Fitting a nanobody to a fungal Bet v I domain

How does a binder grip a surface where greasy side chains and proline rings lie among acidic and polar groups, spread over helix, strand and loop? That was the problem posed by a Bet v I/Major latex protein domain-containing protein from Sordariomycetes.

The target sequence was: MARTLVHKEVQSLHHQVQKVWSIISKFEAVHTWAPSVSKCIVEGEGVGAVRTVTESGITFQERLQVLEPESHTIGYRILDPTPFPMTGFHGTIHLEQNGVDETIVTWTADAESIDQQGLAIISPVMSEFIKKSISGLEETLSKS

The starting nanobody was: EVQLVESGGGLVQAGGSLRLSCVASGIGSNIDNMAWYRQPPGNERDWVATIIGEALFYADSVKGRFTVSRDNAKNTLYLQMNSLEPEDTATYYCWDFFRNIWGQGTLVTVSS

Folding the sequences together gives this model.
Amino acid sequence: MARTLVHKEVQSLHHQVQKVWSIISKFEAVHTWAPSVSKCIVEGEGVGAVRTVTESGITFQERLQVLEPESHTIGYRILDPTPFPMTGFHGTIHLEQNGVDETIVTWTADAESIDQQGLAIISPVMSEFIKKSISGLEETLSKS
Amino acid sequence: EVQLVESGGGLVQAGGSLRLSCVASGIGSNIDNMAWYRQPPGNERDWVATIIGEALFYADSVKGRFTVSRDNAKNTLYLQMNSLEPEDTATYYCWDFFRNIWGQGTLVTVSS
Repeated sequence: MARTLVHKEVQSLHHQVQKVWSIISKFEAVHTWAPSVSKCIVEGEGVGAVRTVTESGITFQERLQVLEPESHTIGYRILDPTPFPMTGFHGTIHLEQNGVDETIVTWTADAESIDQQGLAIISPVMSEFIKKSISGLEETLSKS
Repeated sequence: EVQLVESGGGLVQAGGSLRLSCVASGIGSNIDNMAWYRQPPGNERDWVATIIGEALFYADSVKGRFTVSRDNAKNTLYLQMNSLEPEDTATYYCWDFFRNIWGQGTLVTVSS
């Protein structure tokens, strides 16, 4: 049961990993730094919590799957019903300290089931969302 | 049954403009999750643009020249094509990717 890669983004932020982590680890607060997200309401805490997000006018639910402070890794899954032409979506953000004041952000989106035409639709969607969100993260970090 | 019908194709000179329409009909039809594809002569279908919710996405080759819009009252998706180039010559299709339904296509020919 191989998962299909939808998009992987690797970018460098000129901030220490703990600063970056302090923002992205707050599952309930994604709307404060990801500019495409206009609303976020969360139920529960920690792994298993579910957020209802509105992203570019589309409302759907995500469940927190992974929260690993020691490896600076957060993972989430889109719950059914999904508005996207795929099933079993999972997003993962992983941070690594690189030097004194640099963090490497790796953001991976993959799916359990998606065909070639669905991939052509969703890959640019995920790429744009992730790139805009990392830019919003940088902007948020610069203002703190 | 849901059907999609494209229209608005034709012959246009380079630099010109065309607006394509895709009308959805049938019980349960809508234009919420749609894409435009094009098939150049002798080639496979290439992705052009997507509308999903309020979000719009475009292939790099058409960014800044093509615009997707919709009119929910008419159940119609539009593709406004400006600054057309000969490489835009293709049969253009709309696709309801949630229901996996394609239209029959409309031919656009751009002459130099």

Every structure and every effect on binding here came from a model's predictions, and none was measured. Residues are numbered sequentially along each chain, without an antibody numbering scheme, and all edits were made in the binder.

The starting design was the initial running best, and the first mutant changed its CDR2 with F57R. Because the model could not place the starting design reliably, F57 had no trustworthy contacts. Computed binding went down. The arginine version had no settled position either, so contacts could not explain the loss.

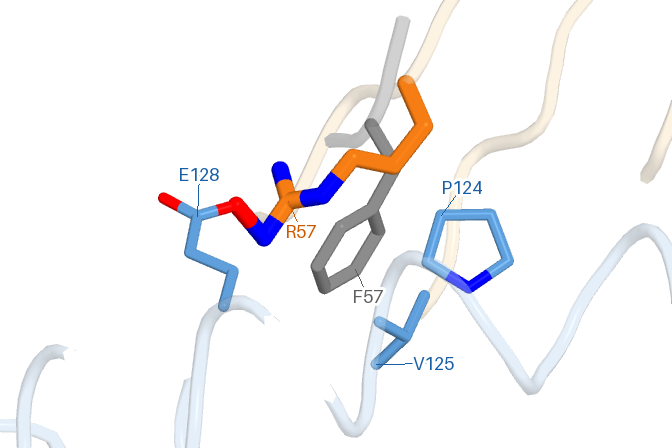
F57R beside target P124, V125 and E128, with the old side chain in gray, the new one in orange and target residues in blue. Dashes in these pictures mark polar contacts in a single prediction; the text counts only contacts that most of the models share.

F57L swapped that same ring, its partners unknown, for a smaller hydrophobic group. Predicted affinity was lower, and the placement remained too uncertain to say why.

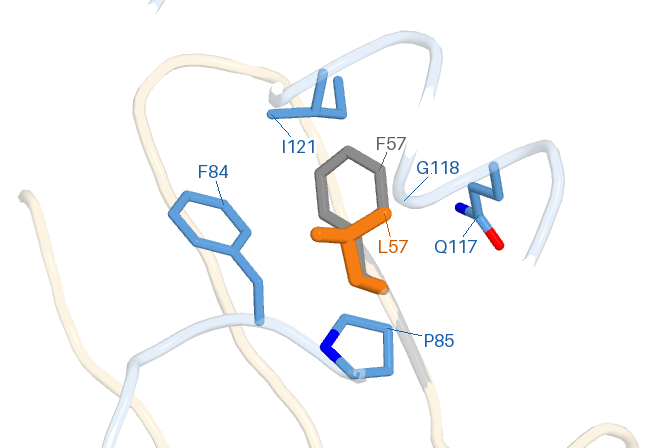
F57L with target F84, P85, Q117, G118 and I121, the old binder laid onto the new pose.

Next came W95E, which put an acid in place of a CDR3 tryptophan whose contacts were likewise undefined. The result was a predicted loss. No dependable pose emerged, though removing so much nonpolar surface may have mattered.

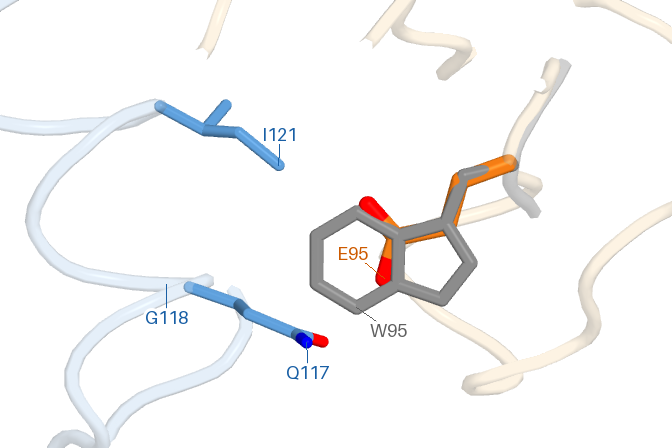
W95E with target Q117, G118 and I121.

Back in CDR2, A55V enlarged an alanine that had no established partner. The modelled interaction got weaker. With the docking still unresolved, there was no structural explanation.

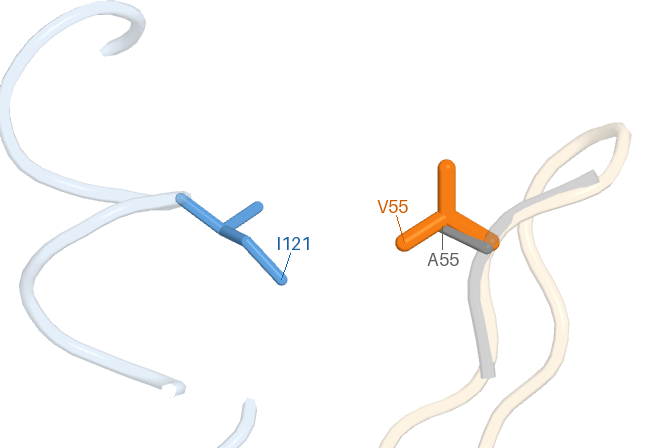
A55V with target I121, the old binder laid onto the new pose.

One position along, L56T exchanged a leucine, also without assignable contacts, for a smaller, polar threonine. Computed binding went up, and this mutant became the running best. The binder now had a credible pose, yet T56 made no consistent contact with the target. The benefit was presumably indirect, perhaps through the conformation of CDR2.

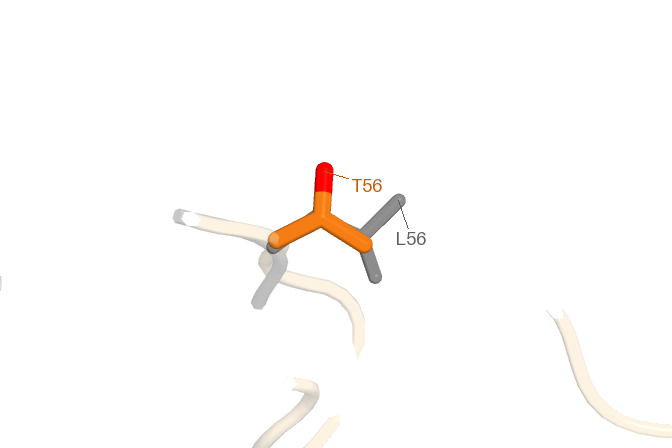
L56T, with no target residue close enough to be drawn.

On that background, F57M replaced a ring that now rested against P124, V125 and E128 on the target's helix. Predicted affinity was far lower, and the model lost its confidence in the pose. A flexible methionine may have been unable to steady this interface as the rigid ring had.

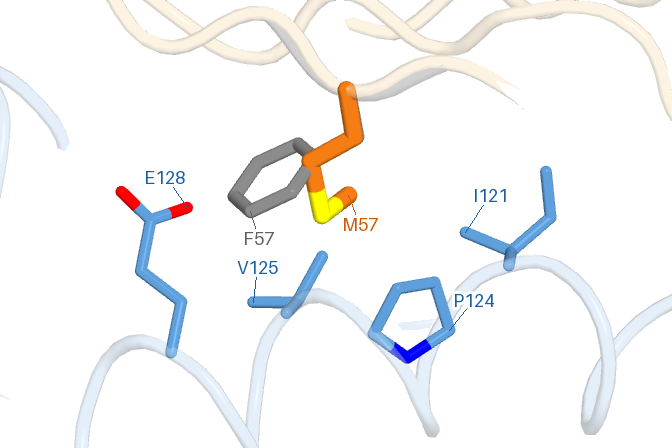
F57M with target I121, P124, V125 and E128, the mutant laid onto the earlier design's pose.

The next mutant carried two edits, I52Y/F57M. In CDR2, I52 had touched target I58 and F84, while F57 lay on the helix. The pair was more likely to bind, by the model, and both edits were carried forward. Y52 formed a hydrogen bond to target E55 and packed against S56, I58, P83, F84 and V125, while M57 kept the phenylalanine's partners. Elsewhere, binder A35, W95 and F97 picked up target I121, P85 and F84 respectively, and binder T50 let go of I121. Since F57M alone had done badly, the tyrosine probably drove the gain, its ring and hydroxyl tying together strand, loop and helix.

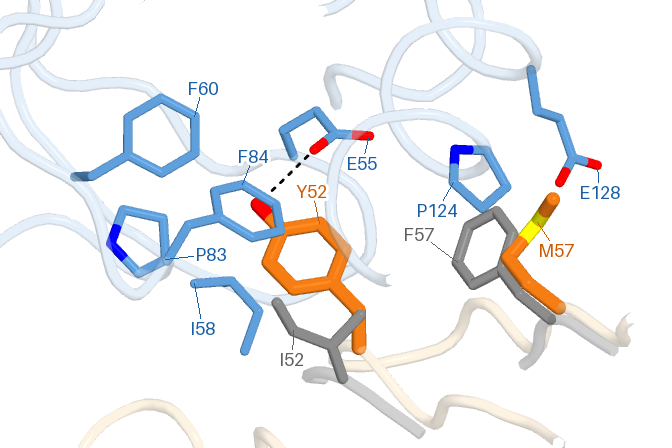
I52Y/F57M with target E55, I58, F60, P83, F84, P124 and E128.

In CDR3, F98L changed a phenylalanine that leaned on the target's loop at P81 and T82. There was a large predicted loss. The leucine met target P83 and F84 instead, binder F97 lost its hold on F84, and binder T50 returned to target I121. The shorter side chain seemed to give up one part of the loop while displacing its neighbor from another.

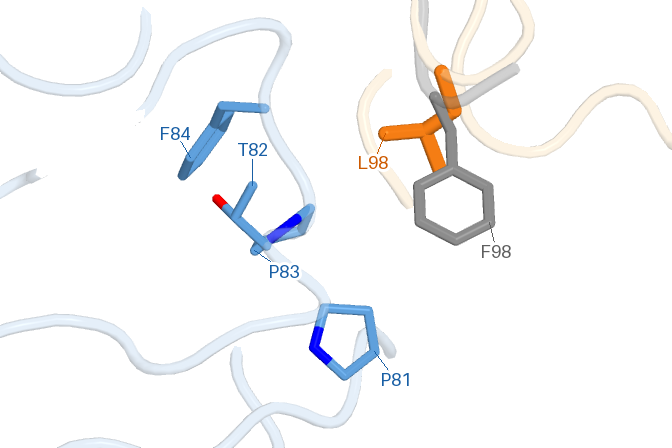
F98L with target P81, T82, P83 and F84.

D32M, in CDR1, put a hydrophobic chain where an aspartate had only grazed target I58. Computed binding fell sharply, and no reliable pose remained. So faint a contact did not account for so large an effect.

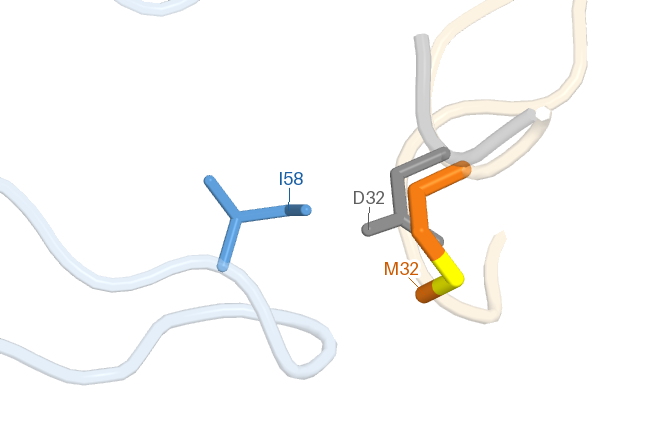
D32M with target I58, the mutant laid onto the earlier design's pose.

E54L removed a charge from CDR2. The glutamate had sat against target S56 and G57, with a hydrogen bond between its backbone and that of S56. Predicted affinity was essentially unchanged, and the running best kept E54. Leucine preserved all those contacts, which suggested that the main chain mattered more here than the side chain.

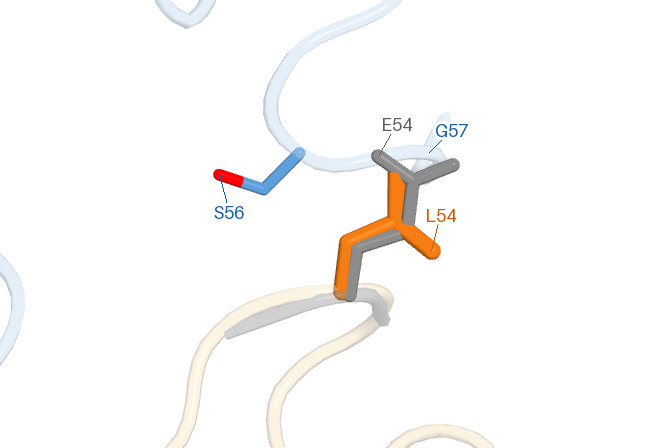
E54L with target S56 and G57.

W95N/F98V shrank two CDR3 aromatics together. W95 had covered target P85, Q117, G118 and I121, and F98 had covered P81 and T82. This mutant was less likely to bind, by the model. N95 merely brushed target I121, and V98 shifted to P83. Binder Y37, W47 and F97 also lost their packing with target Q117, A120 and F84 respectively. The missing bulk probably loosened this whole side of the interface, although the two edits' shares could not be separated.

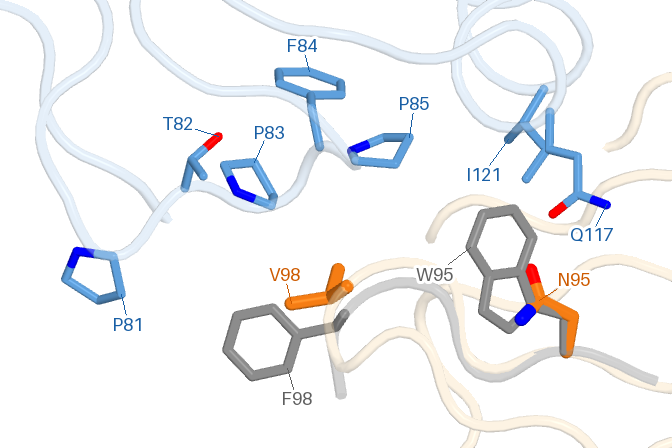
W95N/F98V with target P81, T82, P83, F84, P85, Q117 and I121.

Y52V replaced the tyrosine that bonded to target E55 and lay among S56, I58, P83, F84 and V125. The modelled interaction got much weaker, and the binder could no longer be placed with confidence. Valine, like the original isoleucine, lacked both the reach and the hydroxyl, and either or both may have been needed.

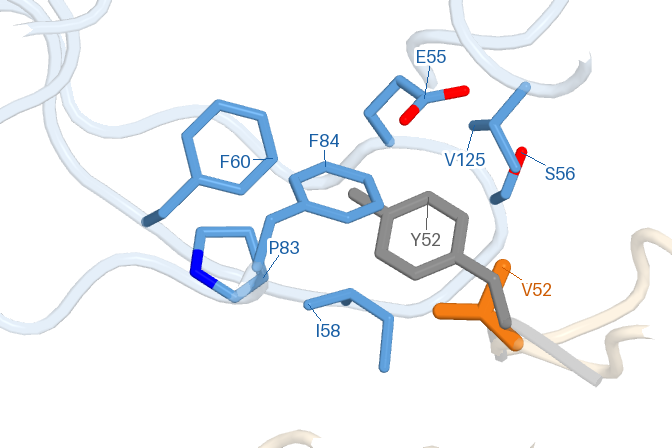
Y52V with target E55, S56, I58, F60, P83, F84 and V125, the mutant laid onto the earlier design's pose.

D32I revisited the aspartate at the edge of target I58, this time with a branched side chain. Predicted affinity was much lower, and the pose became uncertain. With two hydrophobic replacements faring alike, the aspartate may have been supporting the shape or solvation of CDR1, though its target contacts could not show that.

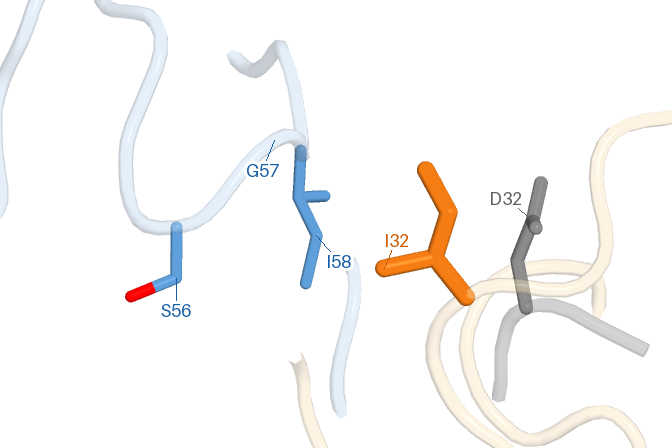
D32I with target S56, G57 and I58.

A55L lengthened a CDR2 alanine that had just skimmed target S56. It brought a predicted gain and became the running best. L55 packed against V125 on the target's helix, plausibly burying more nonpolar surface. Valine had been a predicted loss at this position, perhaps because it was too short, or because it was tried before the binder had a settled pose.

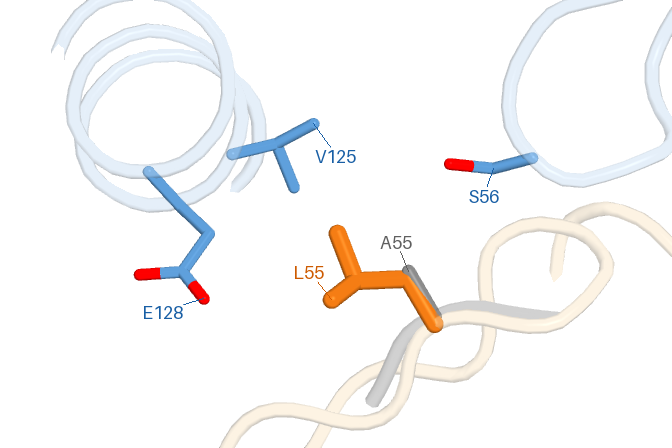
A55L with target S56, V125 and E128.

F97I altered the CDR3 ring that nestled against target F84, P85 and I121. Computed binding went down steeply, leaving no trustworthy pose. Isoleucine probably could not span the loop and helix as the broad, flat ring had.

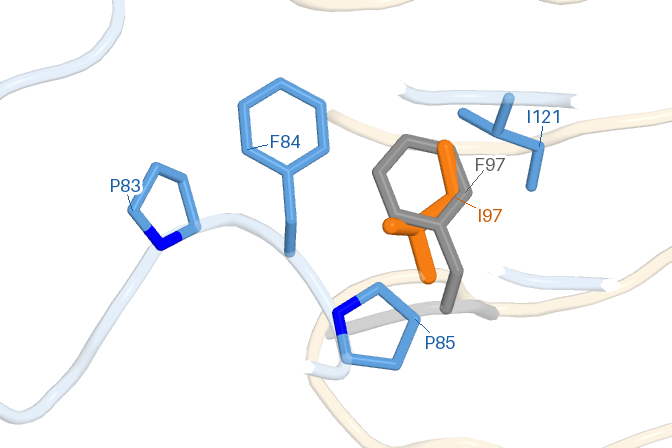
F97I with target P83, F84, P85 and I121, the mutant laid onto the earlier design's pose.

The best design overall carried I52Y/A55L/L56T/F57M, all in CDR2. Its predicted affinity was far higher than that of the start, and its interface was modelled with confidence.

Its sequence was: EVQLVESGGGLVQAGGSLRLSCVASGIGSNIDNMAWYRQPPGNERDWVATIYGELTMYADSVKGRFTVSRDNAKNTLYLQMNSLEPEDTATYYCWDFFRNIWGQGTLVTVSS

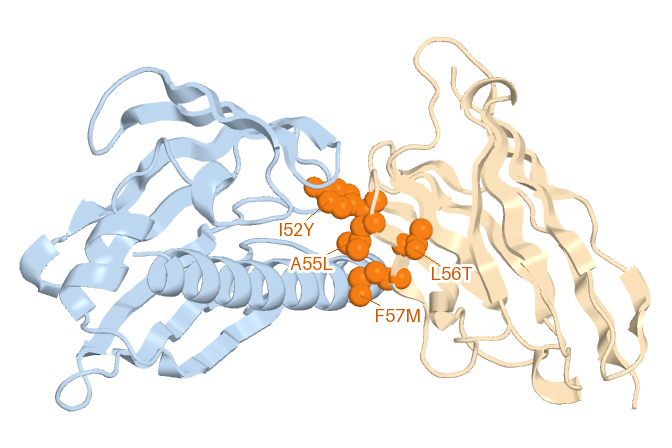
The whole final complex, with the target in pale blue, the binder in pale orange and the side chains that differ from the start as orange spheres.

So what did this target want from a binder? In CDR2, the predictions favored tyrosine at 52, covering the nonpolar patch around target I58 and F84 while bonding to E55, and leucine at 55, reaching target V125. They preferred threonine to leucine at 56, accepted methionine at 57 when Y52 was present, and tolerated either glutamate or leucine at 54, where the backbone made the hydrogen bond.

In CDR3, they favored large aromatics at 95, 97 and 98, spread along the target loop from P81 to P85 and onto the helix around I121. Unedited residues completed the modelled interface: binder N33 and Y37 bonded to the backbones of target P83 and Q117 respectively, while binder A35, W47 and W102 lined the helix. The things to avoid, by the model, were shrinking the aromatics at 52 or in CDR3, and trading the binder's D32 for a hydrophobic residue, however little of the target it appeared to touch.